Designing a nanobody against a Bacteroides cupin domain protein

The target is a cupin domain-containing protein from Bacteroides sp. 51.

Target sequence: MNEGSRIQCYRLGRGRVEHIAHAAHYRLFFLLEGKIFLKSQVAGKHLLYAKEMMMLPAGSEISCSAFDKSKFVILDCTVLRAKGNVSYMEELKEVALVYEPEKMVFPICIKLEKVLNGFFGYTMDGSCYTDSYDAVFIFLRSLYTPQELGALFAPMIRVELKVES

Starting nanobody, numbered sequentially along the chain: QVQLQESGGGLVQPGGSLRLSCAASGTIDIFNFMGWYRQAPGKERELVASIVDEDFADYAESVEGRFTISRDNVKNTLYLQMNSLKPEDTAMYYCRDQNSQSWGQGTQVTVSS

Predicted structure:
Amino acid sequence: MNEGSRIQCYRLGRGRVEHIAHAAHYRLFFLLEGKIFLKSQVAGKHLLYAKEMMMLPAGSEISCSAFDKSKFVILDCTVLRAKGNVSYMEELKEVALVYEPEKMVFPICIKLEKVLNGFFGYTMDGSCYTDSYDAVFIFLRSLYTPQELGALFAPMIRVELKVES
Amino acid sequence: QVQLQESGGGLVQPGGSLRLSCAASGTIDIFNFMGWYRQAPGKERELVASIVDEDFADYAESVEGRFTISRDNVKNTLYLQMNSLKPEDTAMYYCRDQNSQSWGQGTQVTVSS
Repeated sequence: MNEGSRIQCYRLGRGRVEHIAHAAHYRLFFLLEGKIFLKSQVAGKHLLYAKEMMMLPAGSEISCSAFDKSKFVILDCTVLRAKGNVSYMEELKEVALVYEPEKMVFPICIKLEKVLNGFFGYTMDGSCYTDSYDAVFIFLRSLYTPQELGALFAPMIRVELKVES
Repeated sequence: QVQLQESGGGLVQPGGSLRLSCAASGTIDIFNFMGWYRQAPGKERELVASIVDEDFADYAESVEGRFTISRDNVKNTLYLQMNSLKPEDTAMYYCRDQNSQSWGQGTQVTVSS
């Protein structure tokens, strides 16, 4: 599946703020270097350290305040809505439905970090256009347990299953 | 336009304490990310402490455990509590709104016996 800008790579200087426009779809935020205070009307306030990730809610602007010089990647989760991934999302359903939203920040393992750092070599305008996009989700499935992934993706899975009606 | 006005500097002996204040005026929410910088004679200005909202603070290693940044959003005032002061802490101290990159005029802190 070919796509435009599915991966956005950011470098943010110490003391700078980046405002990430809202989108209709869910995204993943991966902090590779630095320290970011992330604020969202929907997801609240989160302090992320290097090698941490979280899901960004749809429909909310995101502010990222850099305590230190930071590198982060924002990844589009639209591919998970494709029909080929429906059974995968069903595997995570039980965990996501019972997951308490107190923890939304999760560690990035070394193998995933290496893949994500590779994206910075292919950007021209903060956007990365590569077939490696699918590799991130393959690594997530192979490197993390269903419990961990269900927790990570819970914000998206709960909305799609309408569990908060 | 954010306007910042520092106060609370002065002369103090080693081991002493000072509390700096920075009164801020301007539009709401532009004060969410603020910091204290210092500049000693002949040195570059360095970030000493920063804070987002009232809860999330970060410190330079040289002041960790001795300095505390805080803010009062009702008064729109940023504070720096400086304890266990050392001669090396002697500098002009500036507050800054990180979002607008606005600076105050500074307040002098001198630590000498």

All structures and outcomes here are computed predictions, and none has been checked by measurement.

1. The first mutant has glutamine in place of Ser50 and asparagine in place of Asp53, both in the nanobody's CDR2. Predicted affinity for the target worsens. Neither this mutant nor the starting design docks reliably, so contacts cannot explain the difference. The start remains the running best.

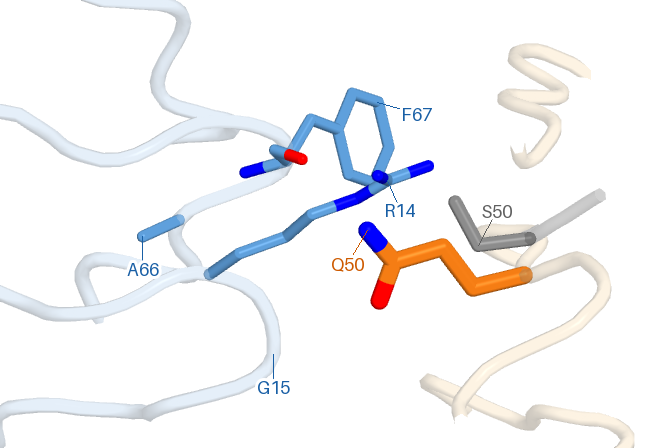
Glutamine in place of Ser50, with the old side chain gray, the new one orange, and target Arg14, Gly15, Ala66 and Phe67 blue. Only one of the repeated predictions is pictured each time, with dashes for its possible hydrogen bonds; only those that persist from model to model count as bonds in the text.

2. With glutamate in place of Phe31 (CDR1), isoleucine in place of Phe56 (CDR2) and asparagine in place of Gln98 (CDR3), predicted affinity is greatly improved. A well-defined complex appears: Ile56 lies against target Phe37, Leu47 and Phe67, Asn98 rests on target Gly15, and Glu31 has no consistent partner. Isoleucine plausibly suits that hydrophobic patch, although no single change can take the credit. All three carry forward in the new running best.

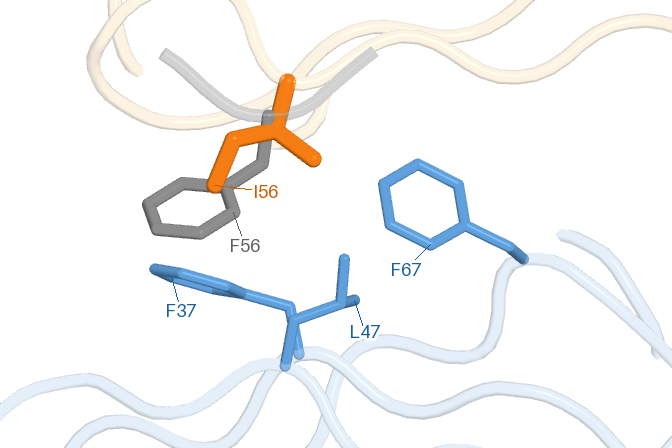
Isoleucine in place of Phe56, with target Phe37, Leu47 and Phe67.

3. Versus the running best, a mutant with tyrosine in place of Val52 (CDR2) and leucine in place of Asn98 is predicted to bind far worse. Val52 normally sits against target Phe37 and Phe67, and Asn98 against target Gly15. The mutant has no reliable placement, perhaps because tyrosine overfills the space beside those rings.

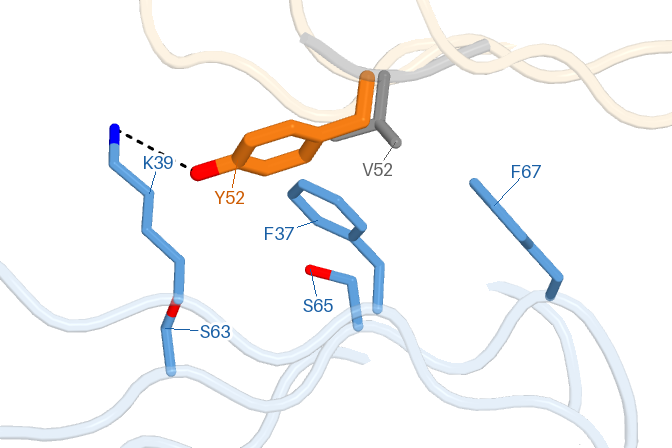
Tyrosine in place of Val52, with target Phe37, Ser65 and Phe67.

4. In the mutant with tyrosine in place of both Asp58 (CDR2) and Asn98, modelled binding is far weaker than in the running best. Asp58 forms a salt bridge with target Lys35 and touches target Phe67, though it lies near the like-charged target Asp68. Tyrosine would remove that repulsion but also the bridge, and no dependable complex emerges.

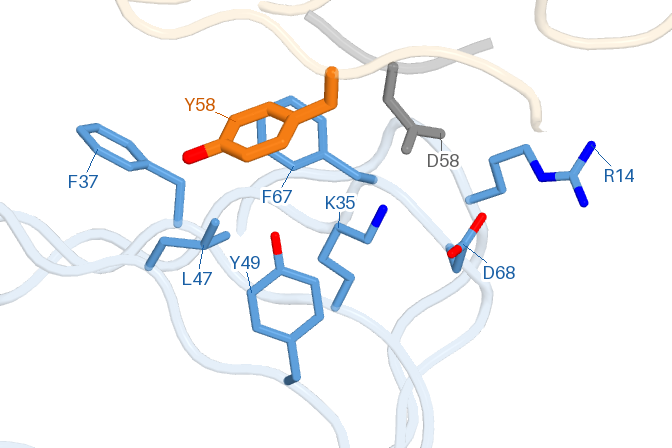
Tyrosine in place of Asp58, with target Lys35, Phe67 and Asp68.

5. Next come tyrosine in place of Phe33 (CDR1) and arginine in place of Ser50. Predicted affinity drops sharply. Phe33 nestles among target Gly15, Val17, Ser65, Ala66 and Phe67, and Ser50 meets the same Phe67. The docking becomes uncertain, possibly because this spot cannot take an extra hydroxyl or a long, charged side chain.

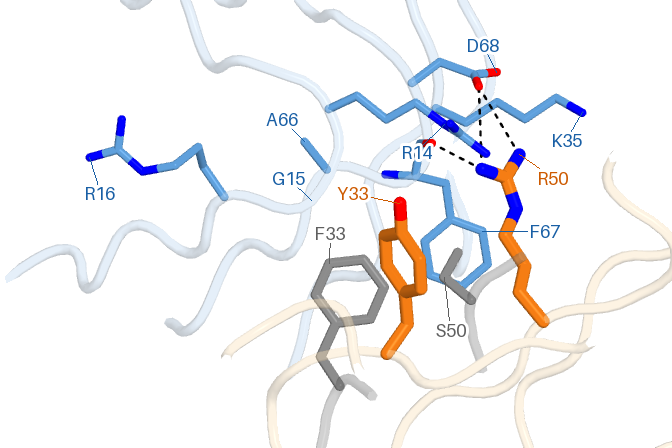
Tyrosine in place of Phe33 and arginine in place of Ser50, with target Gly15, Ala66 and Phe67.

6. With glycine in place of Glu54 (CDR2) and glutamate in place of Gln101 (CDR3), predicted affinity is improved. Gln101 only grazes target Arg16, whereas the similarly sized but negative Glu101 forms a salt bridge with it. Position 54 has no steady contact either way. Elsewhere, binder Glu31 now leans on target Lys39 and bridges to both it and target Lys45, while binder Ile56 loses target Leu47. Better charge pairing is a likely explanation, though the two changes are not tested separately. Both carry forward in the new running best.

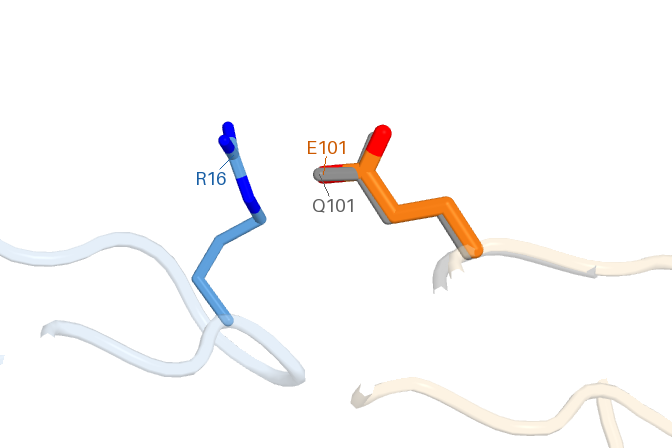
Glutamate in place of Gln101, with target Arg16.

7. Compared with that running best, phenylalanine in place of Tyr59 (CDR2) plus tyrosine in place of Asn98 is expected to bind far worse. Tyr59 only brushes target Arg14, while Asn98 sits on target Gly15 and hydrogen bonds to its backbone. A ring may not fit where the small amide approaches the main chain, and the mutant finds no convincing orientation.

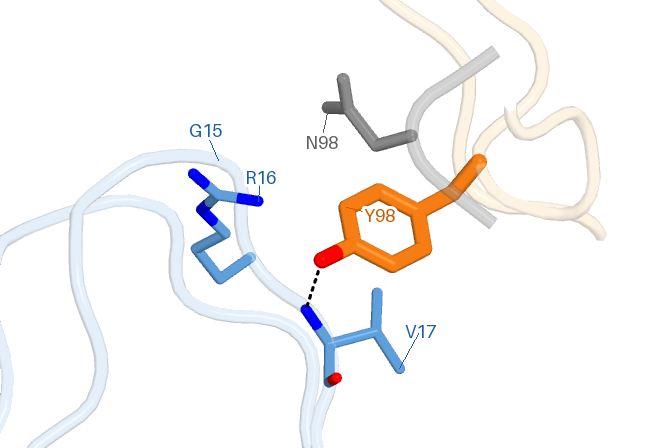
Tyrosine in place of Asn98, with target Gly15, Arg16 and Val17.

8. In the mutant with leucine in place of Phe33, tyrosine in place of Asp53 and asparagine in place of Arg96 (CDR3), computed binding is much weaker than in the running best. Asp53 lies against target Phe37 and Lys45 and pairs with the lysine's charge, whereas Arg96 hardly reaches target Gly15. Losing that charge pair or Phe33's broad packing could explain why the complex is no longer well defined.

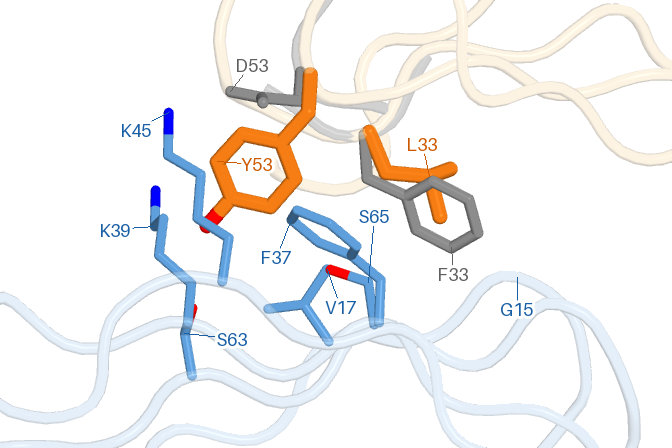
Leucine in place of Phe33 and tyrosine in place of Asp53, laid onto the earlier design's pose, with target Val17, Phe37 and Lys45.

9. This mutant has leucine in place of both Phe33 and Asp53, plus glutamate in place of Asp58. Predicted affinity falls steeply, and no trustworthy docking remains. The leucines remove an aromatic ring and the charge facing target Lys45. Glutamate keeps the charge needed for target Lys35 but holds it farther out. Their effects cannot be separated.

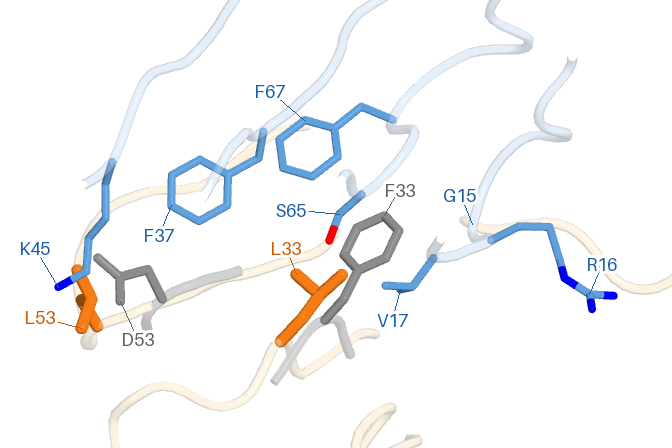
Leucine in place of Phe33 and Asp53, with target Val17, Phe37, Lys45 and Phe67.

10. With tyrosine in place of Glu31 and phenylalanine in place of Asn98, predicted affinity is severely compromised. Tyrosine cannot replace the salt bridges to target Lys39 and Lys45, and phenylalanine's side chain cannot hydrogen bond to target Gly15. Either loss might account for the mutant's uncertain placement.

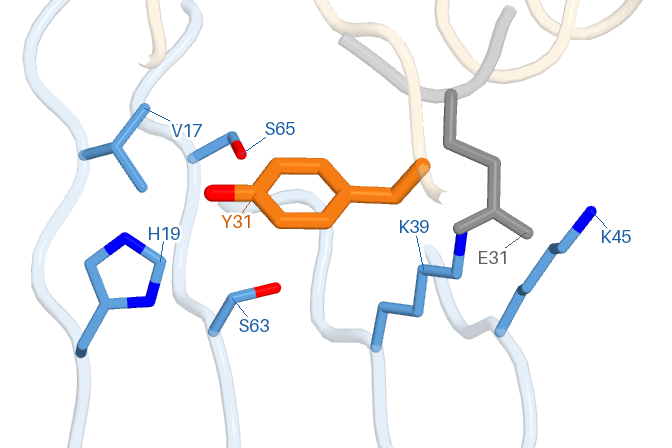
Tyrosine in place of Glu31, with target Lys39 and Lys45.

11. Versus the running best, a mutant with glutamine in place of Ser50, glutamate in place of Asp53 and methionine in place of Tyr59 is predicted to bind far worse. It still docks. Where Ser50 now only skims target Phe67, Gln50 presses on it and hydrogen bonds to its backbone. Glu53 bridges to target Lys39 as well as Lys45 but leaves target Phe37, and Met59 loses the light touch on target Arg14. Binder Arg96 gains a hydrogen bond to the target Gly15 backbone as Asn98 loses its own, and binder Leu47 loses its backbone hydrogen bond to target Arg14. The losses may outweigh the gains, but contacts alone don't explain so large a drop.

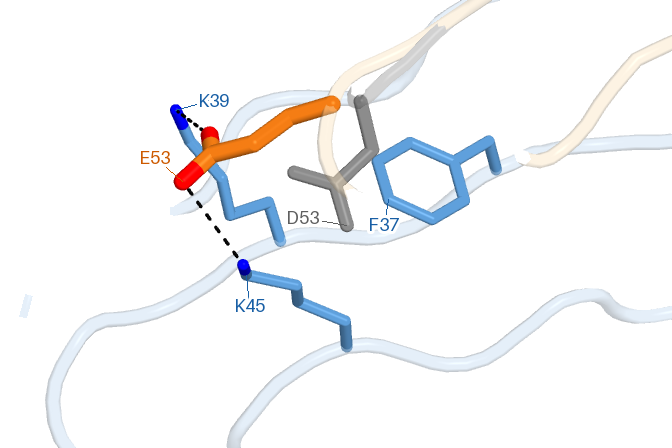
Glutamate in place of Asp53, with target Phe37, Lys39 and Lys45.

12. In the mutant with tyrosine in place of Glu31, leucine in place of Phe33 and glutamine in place of Glu101, modelled binding is far weaker than in the running best. The changes remove acidic partners for target Lys39, Lys45 and Arg16, along with the ring that meets target Val17 and Phe67. Together, these losses probably explain the lack of a settled complex.

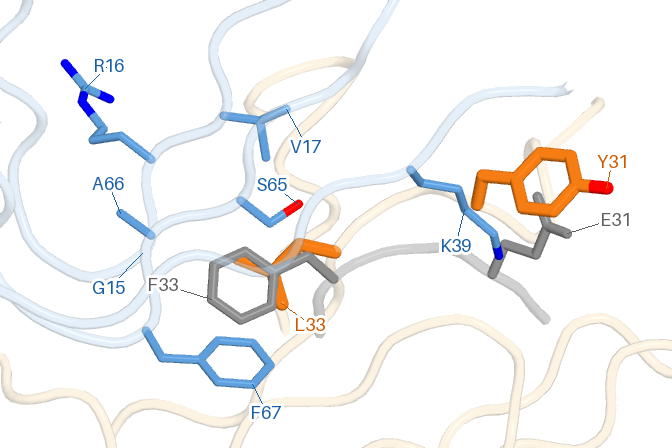
Leucine in place of Phe33 and tyrosine in place of Glu31, with target Val17, Lys39 and Phe67.

13. Now take proline in place of Ser50, serine in place of Asp53 and leucine in place of Asn98. Predicted affinity worsens greatly, though the complex holds. Pro50 sits against target Phe67, and Leu98 still covers target Gly15 but without the hydrogen bond. Ser53 scarcely reaches target Phe37 and Lys45 and makes no salt bridge. Binder Asp58 gains a bridge to target Arg14, while binder Glu31 loses its bridge to target Lys39. Packing seems a poor substitute for the lost polar contacts.

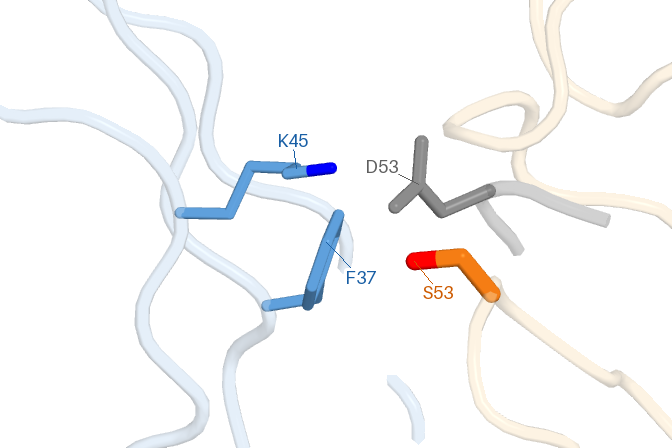
Serine in place of Asp53, with target Phe37 and Lys45.

14. With phenylalanine in place of Ile56, methionine in place of Asp58 and leucine in place of Asn99 (CDR3), predicted affinity is badly compromised. No clear binding mode survives. Phenylalanine may crowd target Phe37 and Phe67 where isoleucine fits, and methionine has no charge to offer target Lys35. Asn99 has only a glancing contact with target Val17 to lose.

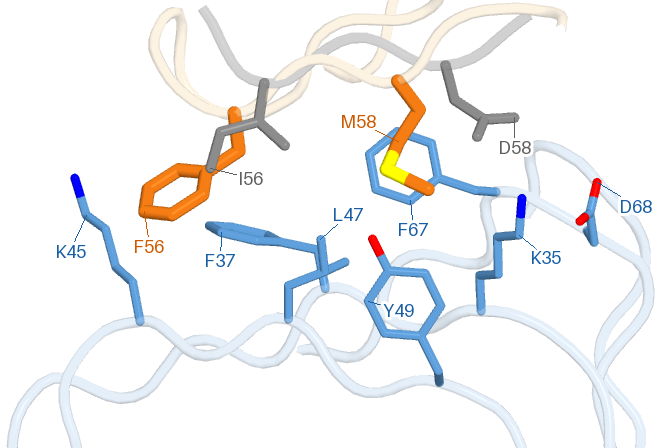
Methionine in place of Asp58 and phenylalanine in place of Ile56, with target Lys35, Phe37 and Phe67.

15. Against the running best, a mutant with arginine in place of Phe33, phenylalanine in place of Asn98 and glycine in place of Asn99 is expected to bind far worse. It cannot be placed reliably. Arginine would bring charge into the largely nonpolar site around target Val17 and Phe67, phenylalanine forfeits the hydrogen bond to target Gly15, and glycine may loosen CDR3.

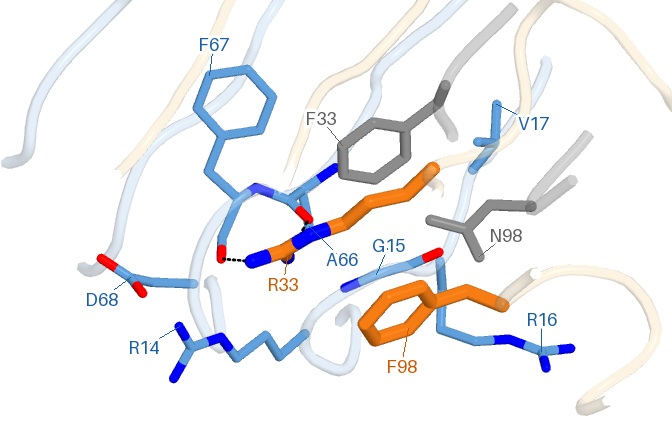
Arginine in place of Phe33 and phenylalanine in place of Asn98, with target Gly15, Val17 and Phe67.

The best design overall is mutant 6, which differs from the start by Glu31, Gly54, Ile56, Asn98 and Glu101. It has a confidently modelled interface and is predicted to bind far better than the start.

Final sequence: QVQLQESGGGLVQPGGSLRLSCAASGTIDIENFMGWYRQAPGKERELVASIVDGDIADYAESVEGRFTISRDNVKNTLYLQMNSLKPEDTAMYYCRDNNSESWGQGTQVTVSS

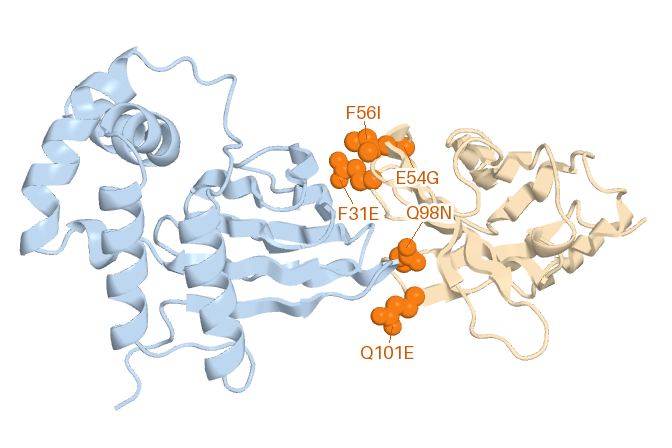
The whole final complex, with the target pale blue, the nanobody pale orange, and side chains that differ from the start as orange spheres.

For this target, the predictions favor a hydrophobic center ringed by acidic side chains. In the center, binder Phe33 covers the surface around target Val17 and Phe67, while compact Val52 and Ile56 meet target Phe37 and Phe67. Around them, binder Glu31 pairs with target Lys39 and Lys45, Asp53 with target Lys45, Asp58 with target Lys35, and Glu101 with target Arg16. Binder Asn98 supplies a small amide for the target Gly15 backbone, and the binder's framework Leu47 adds a backbone hydrogen bond to target Arg14.

The predictions disfavor replacing Phe33, putting large aromatics at 52 or 56, using leucine or an aromatic at 98, enlarging Ser50, or neutralizing the interface acids. Even the mutants that lengthen Asp53 or Asp58 to glutamate fare poorly, so reach may matter as well as charge. Every mutant combines changes, so each of these position-by-position preferences remains an inference.